# Fitting a two-helix minibinder to PxpB

A phenylalanine sits on a loop of PxpB, a subunit of bacterial 5-oxoprolinase, and our 72-residue starting binder met it with both helices. Every structure and binding effect here was computed, and none has been tested experimentally.

Target sequence: MNQYELTYKPFGTSAILVEWPSKIDENIIQDIVAFENSMEKGKGILDTVIAYNSLTIRYDHKIDYKSEVAKLKEQYKAKNKPAEQNSKCWQIPVCYDTEFGLDLTEIAETKKLSVEKVIELHTNPSYLIYFLGFQPGFLYLGGLDDQIHTPRRASPRLRVAKGSVGIGGAQTGVYPQQTSGGWNILGKSPINFFDITKEQPCFAKAGDRIQFVSIDRETFHEIAAEEEKGNYELKFQSL

Starting binder: MKLTEKEKELLLKILKIMTKIHVILHLAFWEIYKELVKSGNEEEYEELLMIRGEYEEIFADAFSEIIEKQKQ

Backbone model:
């Protein structure tokens, strides 16, 4: 088990910024998640924000910085490597039909792959969620197969539909809302990635994984209808 | 194309700065969003989402490039 040398910085009067070494690293994300999970939720902690190498802890009160940092340092030293991290691999349905996968055929042609092979390469990995994005419901993923890395479009689309699944460089992800965008679109998911009306507006968290699951158009519309009613339960595998 | 050690160091500093900006914006945006939903003004939020989507893609591109460069 590796322990990192962390820095602790005040972040206003009611938050602390905890920093790991400055690099994008799966082991760092896992350590951040383990530390976050070791903390007692609801004991004056309002929420936490994970970035690629940091954990920001926000309190519901003004804090005594020196005292709180001492507690955090002891909690970090005392954390055991969790045998029971409750990470999930969410099964994300995606329809890759050409009416949704606006750029799928072009990617396949450019990469000299069949459309079926592009879909296989996209659905096969279990993608690590490094952290949640600034846009609600956007997930930063790692693990896109090198064979389908595709530069952003030279001319972005003014309107990319909510749920569109795309590739931009070495990144793949899902547009959680309709926005303008320059990623190459492979398909569309009928899942809501953000719903403010729920107790937990985004189902996923840093350290979870997702896997894309190819569905046909009929199944897409069935899931979309259930999601609109609030009746669809997103499937996952415990890790 | 290989990057020099100085270029790698600059990209990591840029990512570090962008990460701090991201945390600040995340905290501020979430509070604003909750107030807009509570007051029934989601339309103003939709406009903000379009601007934030453009920011997110730029940040995601930088994140992806730095991951690739760390493998070298």
């Amino acid at each position: 088990m590796n322990q990192y040398e962390l820095t602790y910085k005040p972040f206003g009067t009611s938050a602390i910024l905890v920093e790991w070494p400055s690099k994008i690293d799966e082991n760092i994300i896992q350590d951040i998640v383990a530390f976050e999970n070791s903390m007692e939720k609801g004991k004056g902690i309002l929420d936490t924000v994970i970035a690629y190498n940091s954990l920001t802890i926000r309190y519901d009160h003004k804090i005594d910085y020196k005292s709180e940092v001492a507690k955090l340092k002891e909690q970090y030293k005392a954390k055991n490597k969790p045998a029971e991290q409750n990470s999930k691999c969410w099964q994300i349905p995606v329809c890759y039909d050409t009416e949704f996968g606006l750029d799928l055929t072009e990617i396949a042609e450019t990469k000299k792959l069949s459309v079926e092979k592009v879909i296989e390469l996209h659905t096969n990995p279990s993608y690590l969620i490094y952290f949640l994005g600034f846009q609600p419901g956007f997930l930063y993923l790692g693990g896109l197969d090198d064979q389908i890395h595709t530069p952003r479009r030279a001319s972005p689309r003014l309107r990319v539909a909510k749920g569109s699944v795309g590739i931009g460089g070495a990144q793949t992800g899902v547009y959680p809302q309709q926005t303008s965008g320059g990623w190459n679109i492979l398909g569309k998911s009928p899942i809501n990635f953000f719903d403010i009306t729920k107790e937990q507006p985004c189902f996923a968290k840093a350290g979870d994984r997702i896997q894309f699951v190819s569905i046909d158009r009929e199944t897409f519309h069935e899931i979309a209808a259930e999601e609109e009613k609030g009746n669809y339960e997103l499937k996952f595998q415990s890790l | 194309m290989k990057l020099t050690e100085k270029e790698k160091e600059l990209l990591l500093k840029i990512l570090k700065i962008m990460t701090k900006i991201h945390v600040i914006l995340h905290l501020a945006f979430w509070e604003i969003y909750k107030e807009l939903v509570k007051s029934g003004n989601e339309e103003e939020y939709e406009e903000l989402l379009m601007i934030r989507g453009e920011y997110e893609e730029i940040f995601a591109d930088a994140f992806s490039e730095i991951i690739e460069k760390q493998k070298q």

That phenylalanine was the target's Phe134. A script made each variant by mutating the baseline, the best binder so far.

## 1. Val23Pro, Glu54Asp and Glu56Leu

In helix 1, Val23 touched the target's Phe11, Val49 and Thr56. In helix 2, Glu54 grazed target Ser180, while Glu56 hydrogen-bonded to target Tyr140 and the backbone of Phe134 and Gln135.

The variant underperformed in silico and could not be placed reliably on the target. Proline disrupts helices and a leucine side chain cannot hydrogen-bond, but neither suspect was tested alone.

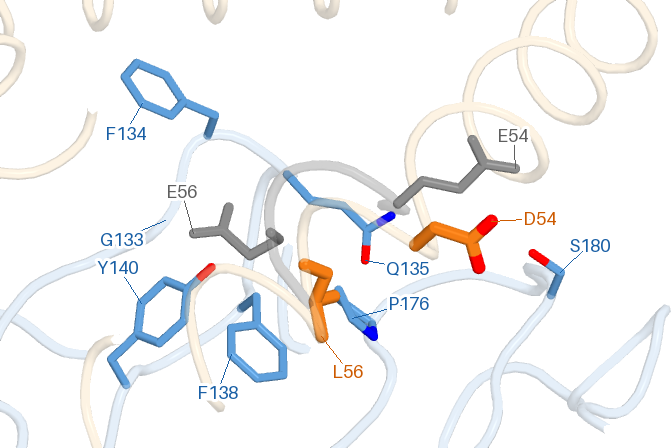
Glu56Leu and Glu54Asp, with old side chains gray and new ones orange, near target residues in blue, including Phe134, Tyr140 and Ser180. Each close-up shows one of several predicted models, with close polar atoms joined by dashes; some don't hold up in repeat predictions, and the text doesn't count them.

## 2. Tyr55Gln

Tyr55, in helix 2, leaned on the target's Phe134. With glutamine there, predicted binding was essentially unchanged, and the baseline stayed. Glutamine still reached Phe134, suggesting that this contact did not require a ring.

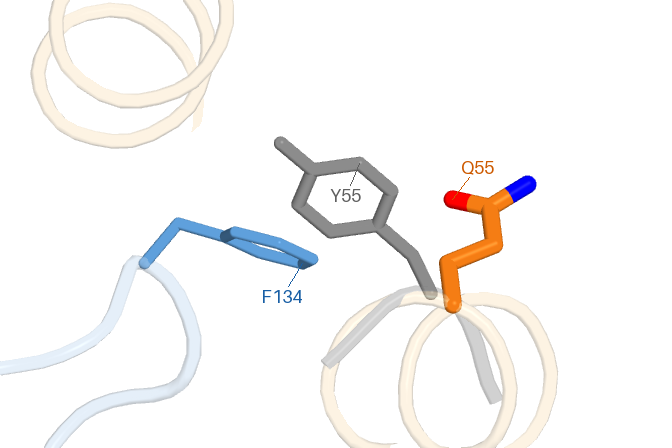
Tyr55Gln beside target Phe134.

## 3. Ile58Val

Ile58, in helix 2, had no lasting contact with PxpB. Shortening it made no real difference in silico. Valine also stayed clear of the target, which probably explains the tie, and isoleucine remained.

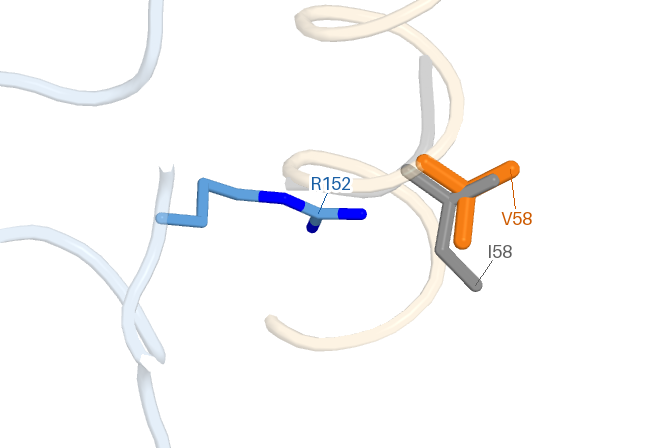
Ile58Val with target Arg152.

## 4. Leu15Gln

Leu15, in helix 1, rested against the target's Ile24 and Tyr52. The glutamine variant was predicted to bind much more tightly and became the baseline.

Gln15 kept the Ile24 contact and hydrogen-bonded to target Asn53, while the binder's Met18 now reached Tyr52. Both may have helped, although contacts were also lost elsewhere, so the size of the gain was only partly explained.

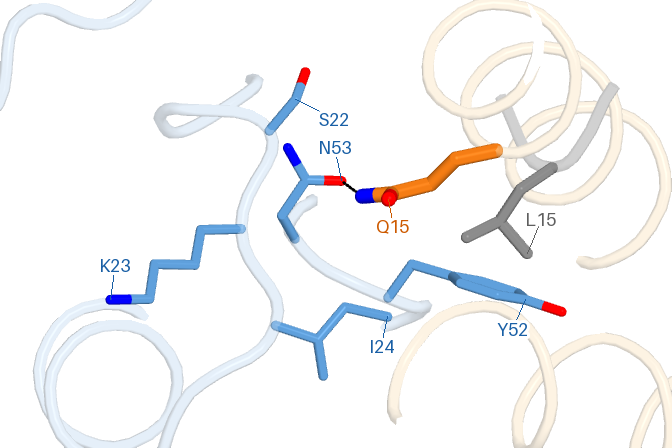
Leu15Gln near target Ile24, Tyr52 and Asn53.

## 5. Arg52Met

Arg52, in helix 2, lay along the target's Phe134, Gln135 and Pro136. Methionine outperformed it in silico and was carried forward.

Met52 touched only Gln135, so extra contacts were not the reason. Perhaps a neutral, flexible side chain was easier to accommodate than a charge beside this largely nonpolar stretch.

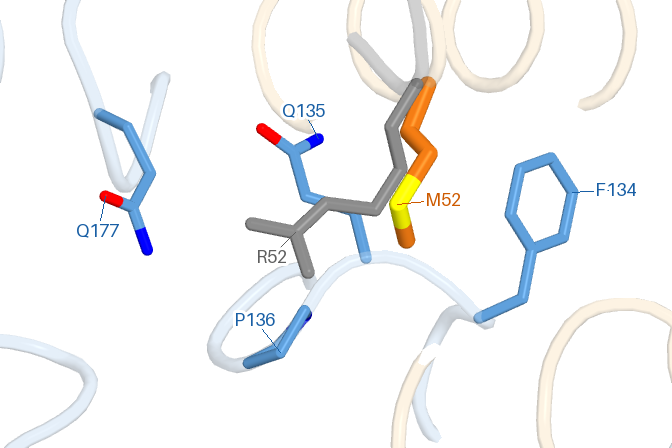
Arg52Met beside target Phe134, Gln135 and Pro136.

## 6. Glu56Asp

The binder's Glu56 nestled against the target loop from Gly133 to Tyr140, hydrogen-bonding to its backbone and to Tyr140. Removing one carbon gave a variant predicted to bind more weakly, so glutamate stayed.

Asp56 kept those bonds and added a backbone hydrogen bond with Tyr140, but no longer packed against Gln135 or Tyr140. Three hydrogen bonds disappeared elsewhere, hinting that the shorter acid shifted the fit of this particular baseline.

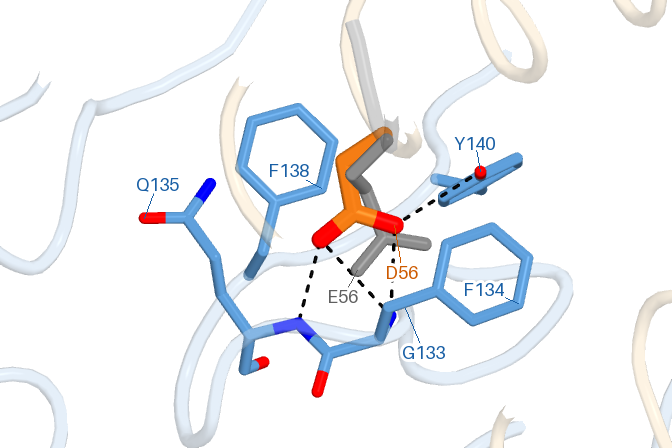
Glu56Asp among target Gly133, Phe134, Gln135, Phe138 and Tyr140.

## 7. Ala60Pro

Ala60, in helix 2, was tucked against the target's Phe138, Tyr140 and Trp183. The proline variant underperformed badly in silico and was dropped.

Pro60 retained all three neighbors and added target Gln171. The likelier trouble was its backbone, since proline lacks the amide hydrogen that holds a helical turn together.

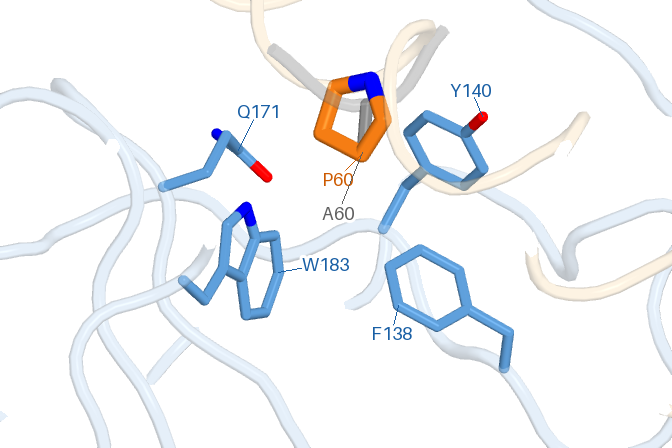
Ala60Pro against target Phe138, Tyr140, Gln171 and Trp183.

## 8. Leu12Asp, Leu27Ile, Lys34Arg and Gly53Ser

In helix 1, Leu12 brushed the target's Ser22, Leu27 touched its Arg58, and Lys34 had no stable partner. In helix 2, Gly53 only skimmed target Gln135 and Thr179. Together, the mutations were predicted to tighten binding, and all four entered the baseline.

Asp12 hydrogen-bonded to Ser22, Ile27 stayed on Arg58, and Arg34 reached target Ile196. Ser53 hydrogen-bonded to Thr179 and the backbone of target Ser180. Turning glancing contacts into polar bonds plausibly helped, but no single mutation could be credited.

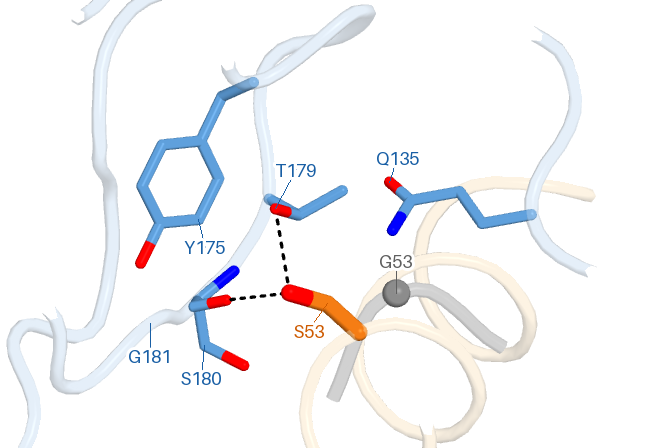
Gly53Ser near target Gln135, Thr179 and Ser180.

## 9. Lys16Gln

Lys16, in helix 1, made only faint contact with the target's Glu19. Glutamine performed about equally in silico and was not adopted. It hydrogen-bonded to target Lys9, but such a bond may gain little over bonding to water.

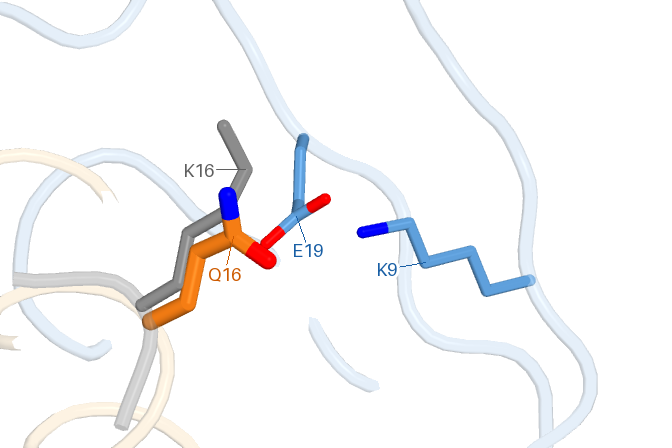
Lys16Gln near target Lys9 and Glu19.

## 10. Ser53Thr

The binder's Ser53 hydrogen-bonded to target Thr179 and the Ser180 backbone. Adding a methyl group left predicted binding level, and serine stayed.

Thr53 bonded to Thr179 and target Gln135 instead, and touched target Tyr175. Either small hydroxyl side chain apparently found enough partners here.

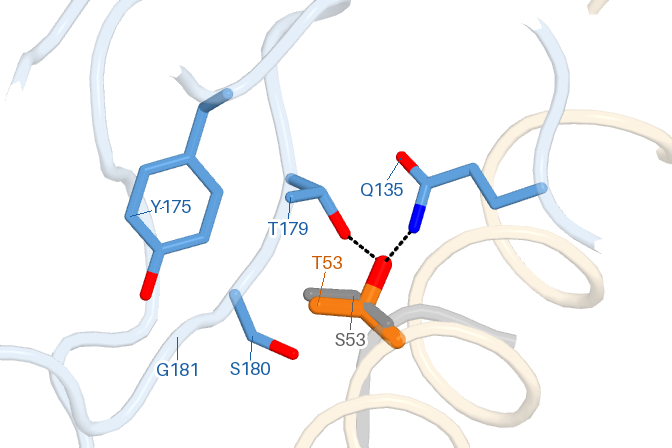
Ser53Thr among target Gln135, Tyr175, Thr179 and Ser180.

## 11. Gln15Ile, His22Phe and Glu56Asp

The binder's Gln15 held the hydrogen bond to target Asn53, and Glu56 gripped the Phe134 loop. His22, in helix 1, sat among the target's Ala51, Tyr52, Phe131, Gly133, Phe134 and Tyr140, bonding to the Leu132 backbone. This combination outperformed the baseline in silico and replaced it.

Ile15 gave up Asn53 and rested on target Ser22. Phe22 lost the backbone bond and the Tyr140 contact, but its nonpolar ring may have suited the aromatic pocket. Asp56 kept the acid's hydrogen bonds and added others with Gln135 and Tyr140. A mutation that had hurt alone thus traveled in a favorable set, with its own share unresolved.

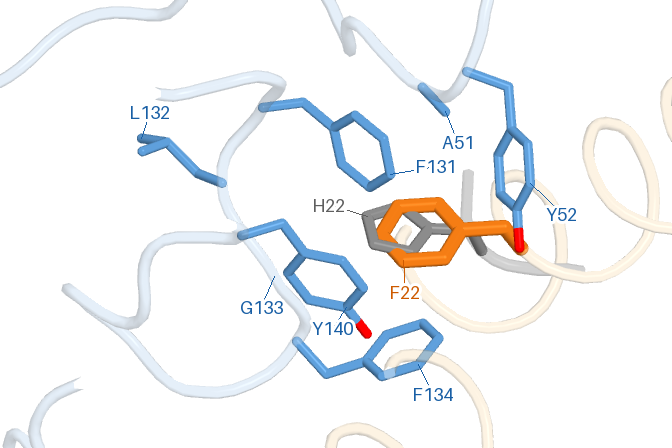
His22Phe among target Ala51, Tyr52, Phe131 and Phe134.

## 12. Phe63Leu

Phe63, in helix 2, covered the target's Ile24, Tyr52, Tyr130, Phe131 and Tyr140. Leucine was predicted to bind about as tightly, so the baseline held. It lost Ile24 but reached all four rings, suggesting that hydrophobic bulk mattered more than aromaticity.

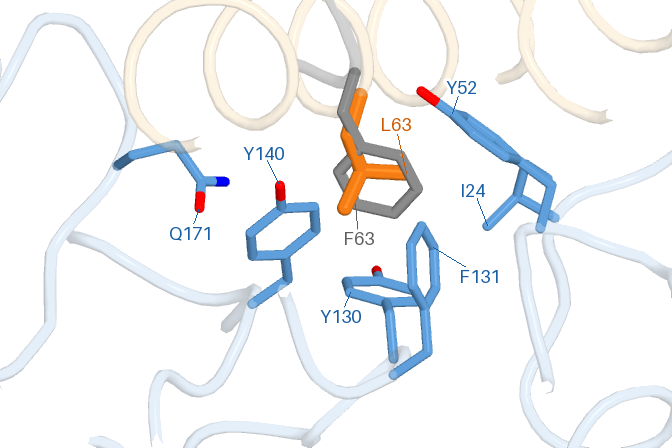
Phe63Leu against target Ile24, Tyr52, Tyr130, Phe131 and Tyr140.

## 13. Phe22Trp, Ser64Phe and Gln70Asp

The binder's Phe22 occupied the aromatic pocket. In helix 2, Ser64 hydrogen-bonded to target Gln171, and Gln70 to the backbone of target Ile24. The variant was predicted to bind far more weakly and was discarded.

Trp22 bonded to target Tyr140 but lost Tyr52. Phe64 pressed against five target residues while forfeiting its hydrogen bond, and Asp70 scarcely reached the target. Crowding and lost bonds were both plausible causes, and the three mutations could not be disentangled.

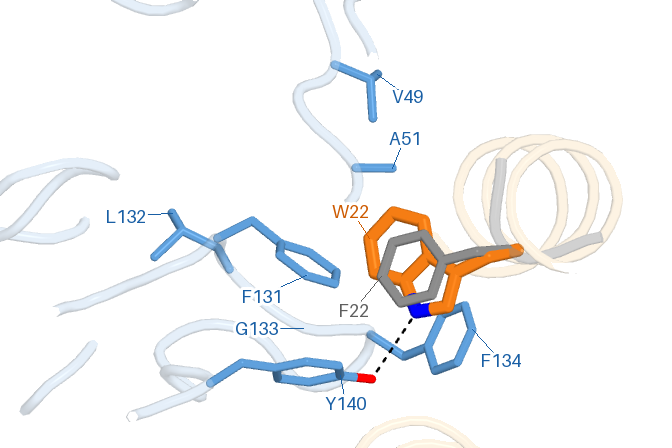
Phe22Trp among target Ala51, Phe131, Phe134 and Tyr140.

## 14. Lys20Arg

Lys20, in helix 1, touched the target's Leu17, close to the positive charge of its Lys9. Arginine neither outperformed nor underperformed it in silico, and lysine stayed.

Arg20 formed a salt bridge with target Glu19 but remained beside Lys9, where repulsion may have offset the benefit.

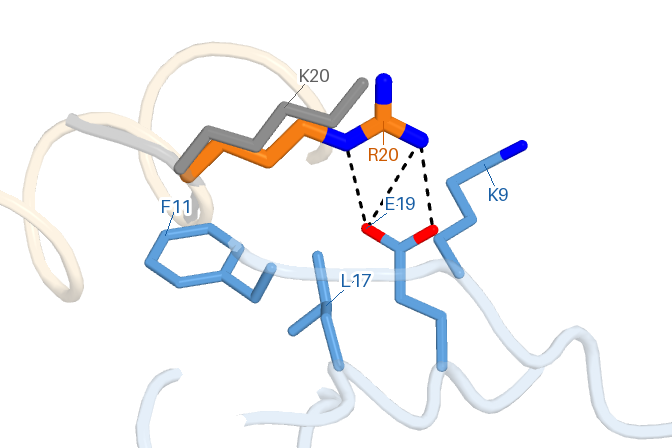
Lys20Arg near target Lys9, Leu17 and Glu19.

## 15. Asp56Glu

The binder's Asp56 hydrogen-bonded to target Gln135, Tyr140 and the loop backbone. Restoring glutamate weakened predicted binding, so aspartate remained.

Glu56 lost the bond to the Gln135 side chain and the backbone bond with Tyr140, and the binder's His26 let go of target Gly133. Since glutamate had been favored in variant 6, the preferred length evidently depended on the surrounding binder sequence.

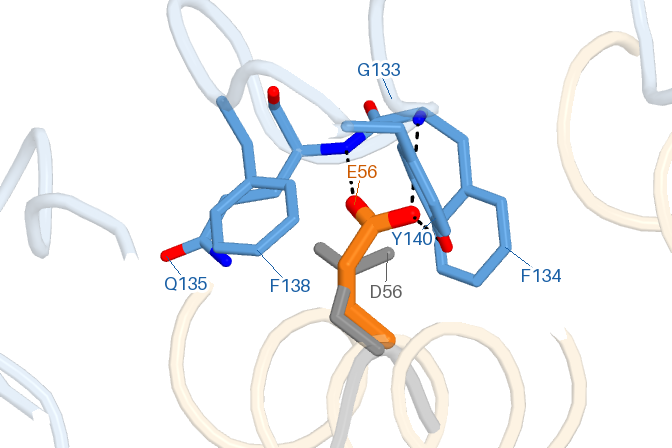
Asp56Glu among target Gly133, Phe134, Gln135, Phe138 and Tyr140.

## 16. Glu57His

Glu57, in helix 2, formed a salt bridge with the target's Arg152 and hydrogen-bonded to its Tyr175 and Gly182 backbone. Histidine underperformed in silico and was not kept.

His57 merely touched Tyr175. A mostly neutral ring presumably could not replace a carboxylate serving three polar partners.

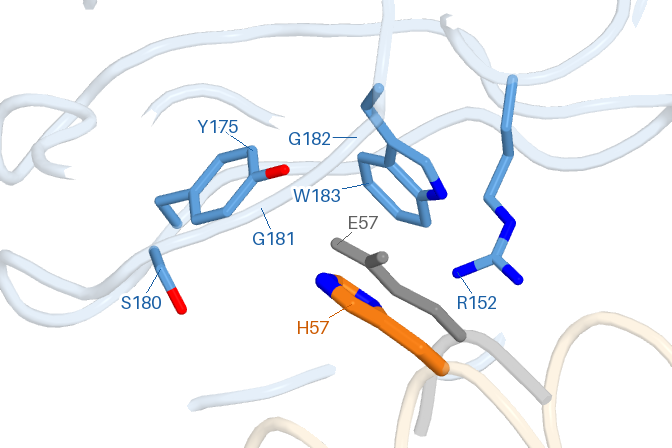
Glu57His near target Arg152, Tyr175, Gly182 and Trp183.

## What PxpB asked of a binder

Variant 11 was the best overall, with a confidently modeled interface and much tighter predicted binding than the start. It carried Leu12Asp, Leu15Ile, His22Phe, Leu27Ile, Lys34Arg, Arg52Met, Gly53Ser and Glu56Asp.

Final binder: MKLTEKEKELLDKIIKIMTKIFVILHIAFWEIYRELVKSGNEEEYEELLMIMSEYDEIFADAFSEIIEKQKQ

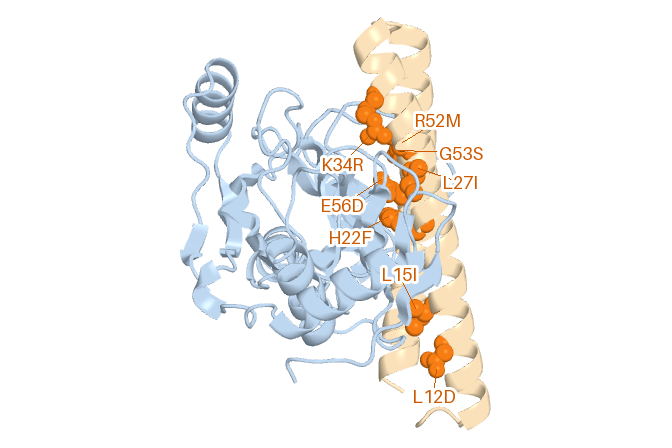
The final complex, with the target pale blue, the binder pale orange and the mutated side chains as orange spheres.

The predictions favored two acids on the binder: Glu57 facing target Arg152, and position 56 hydrogen-bonding to the Phe134 loop, with aspartate preferred in the final setting. Around these, they favored phenylalanine or leucine at 63 against the target's aromatic patch, methionine over arginine at 52, and alanine over proline at 60.

Phenylalanine at 22 and a small hydroxyl at 53 belonged to favored combinations, without proof of their individual worth. At 15, glutamine far outperformed leucine in silico, though isoleucine served in the final combination. Positions 16, 20, 55 and 58 tolerated the replacements tried.

The predictions argued against proline within the helices, against giving up either acid, and against enlarging 22 and 64 while shortening 70.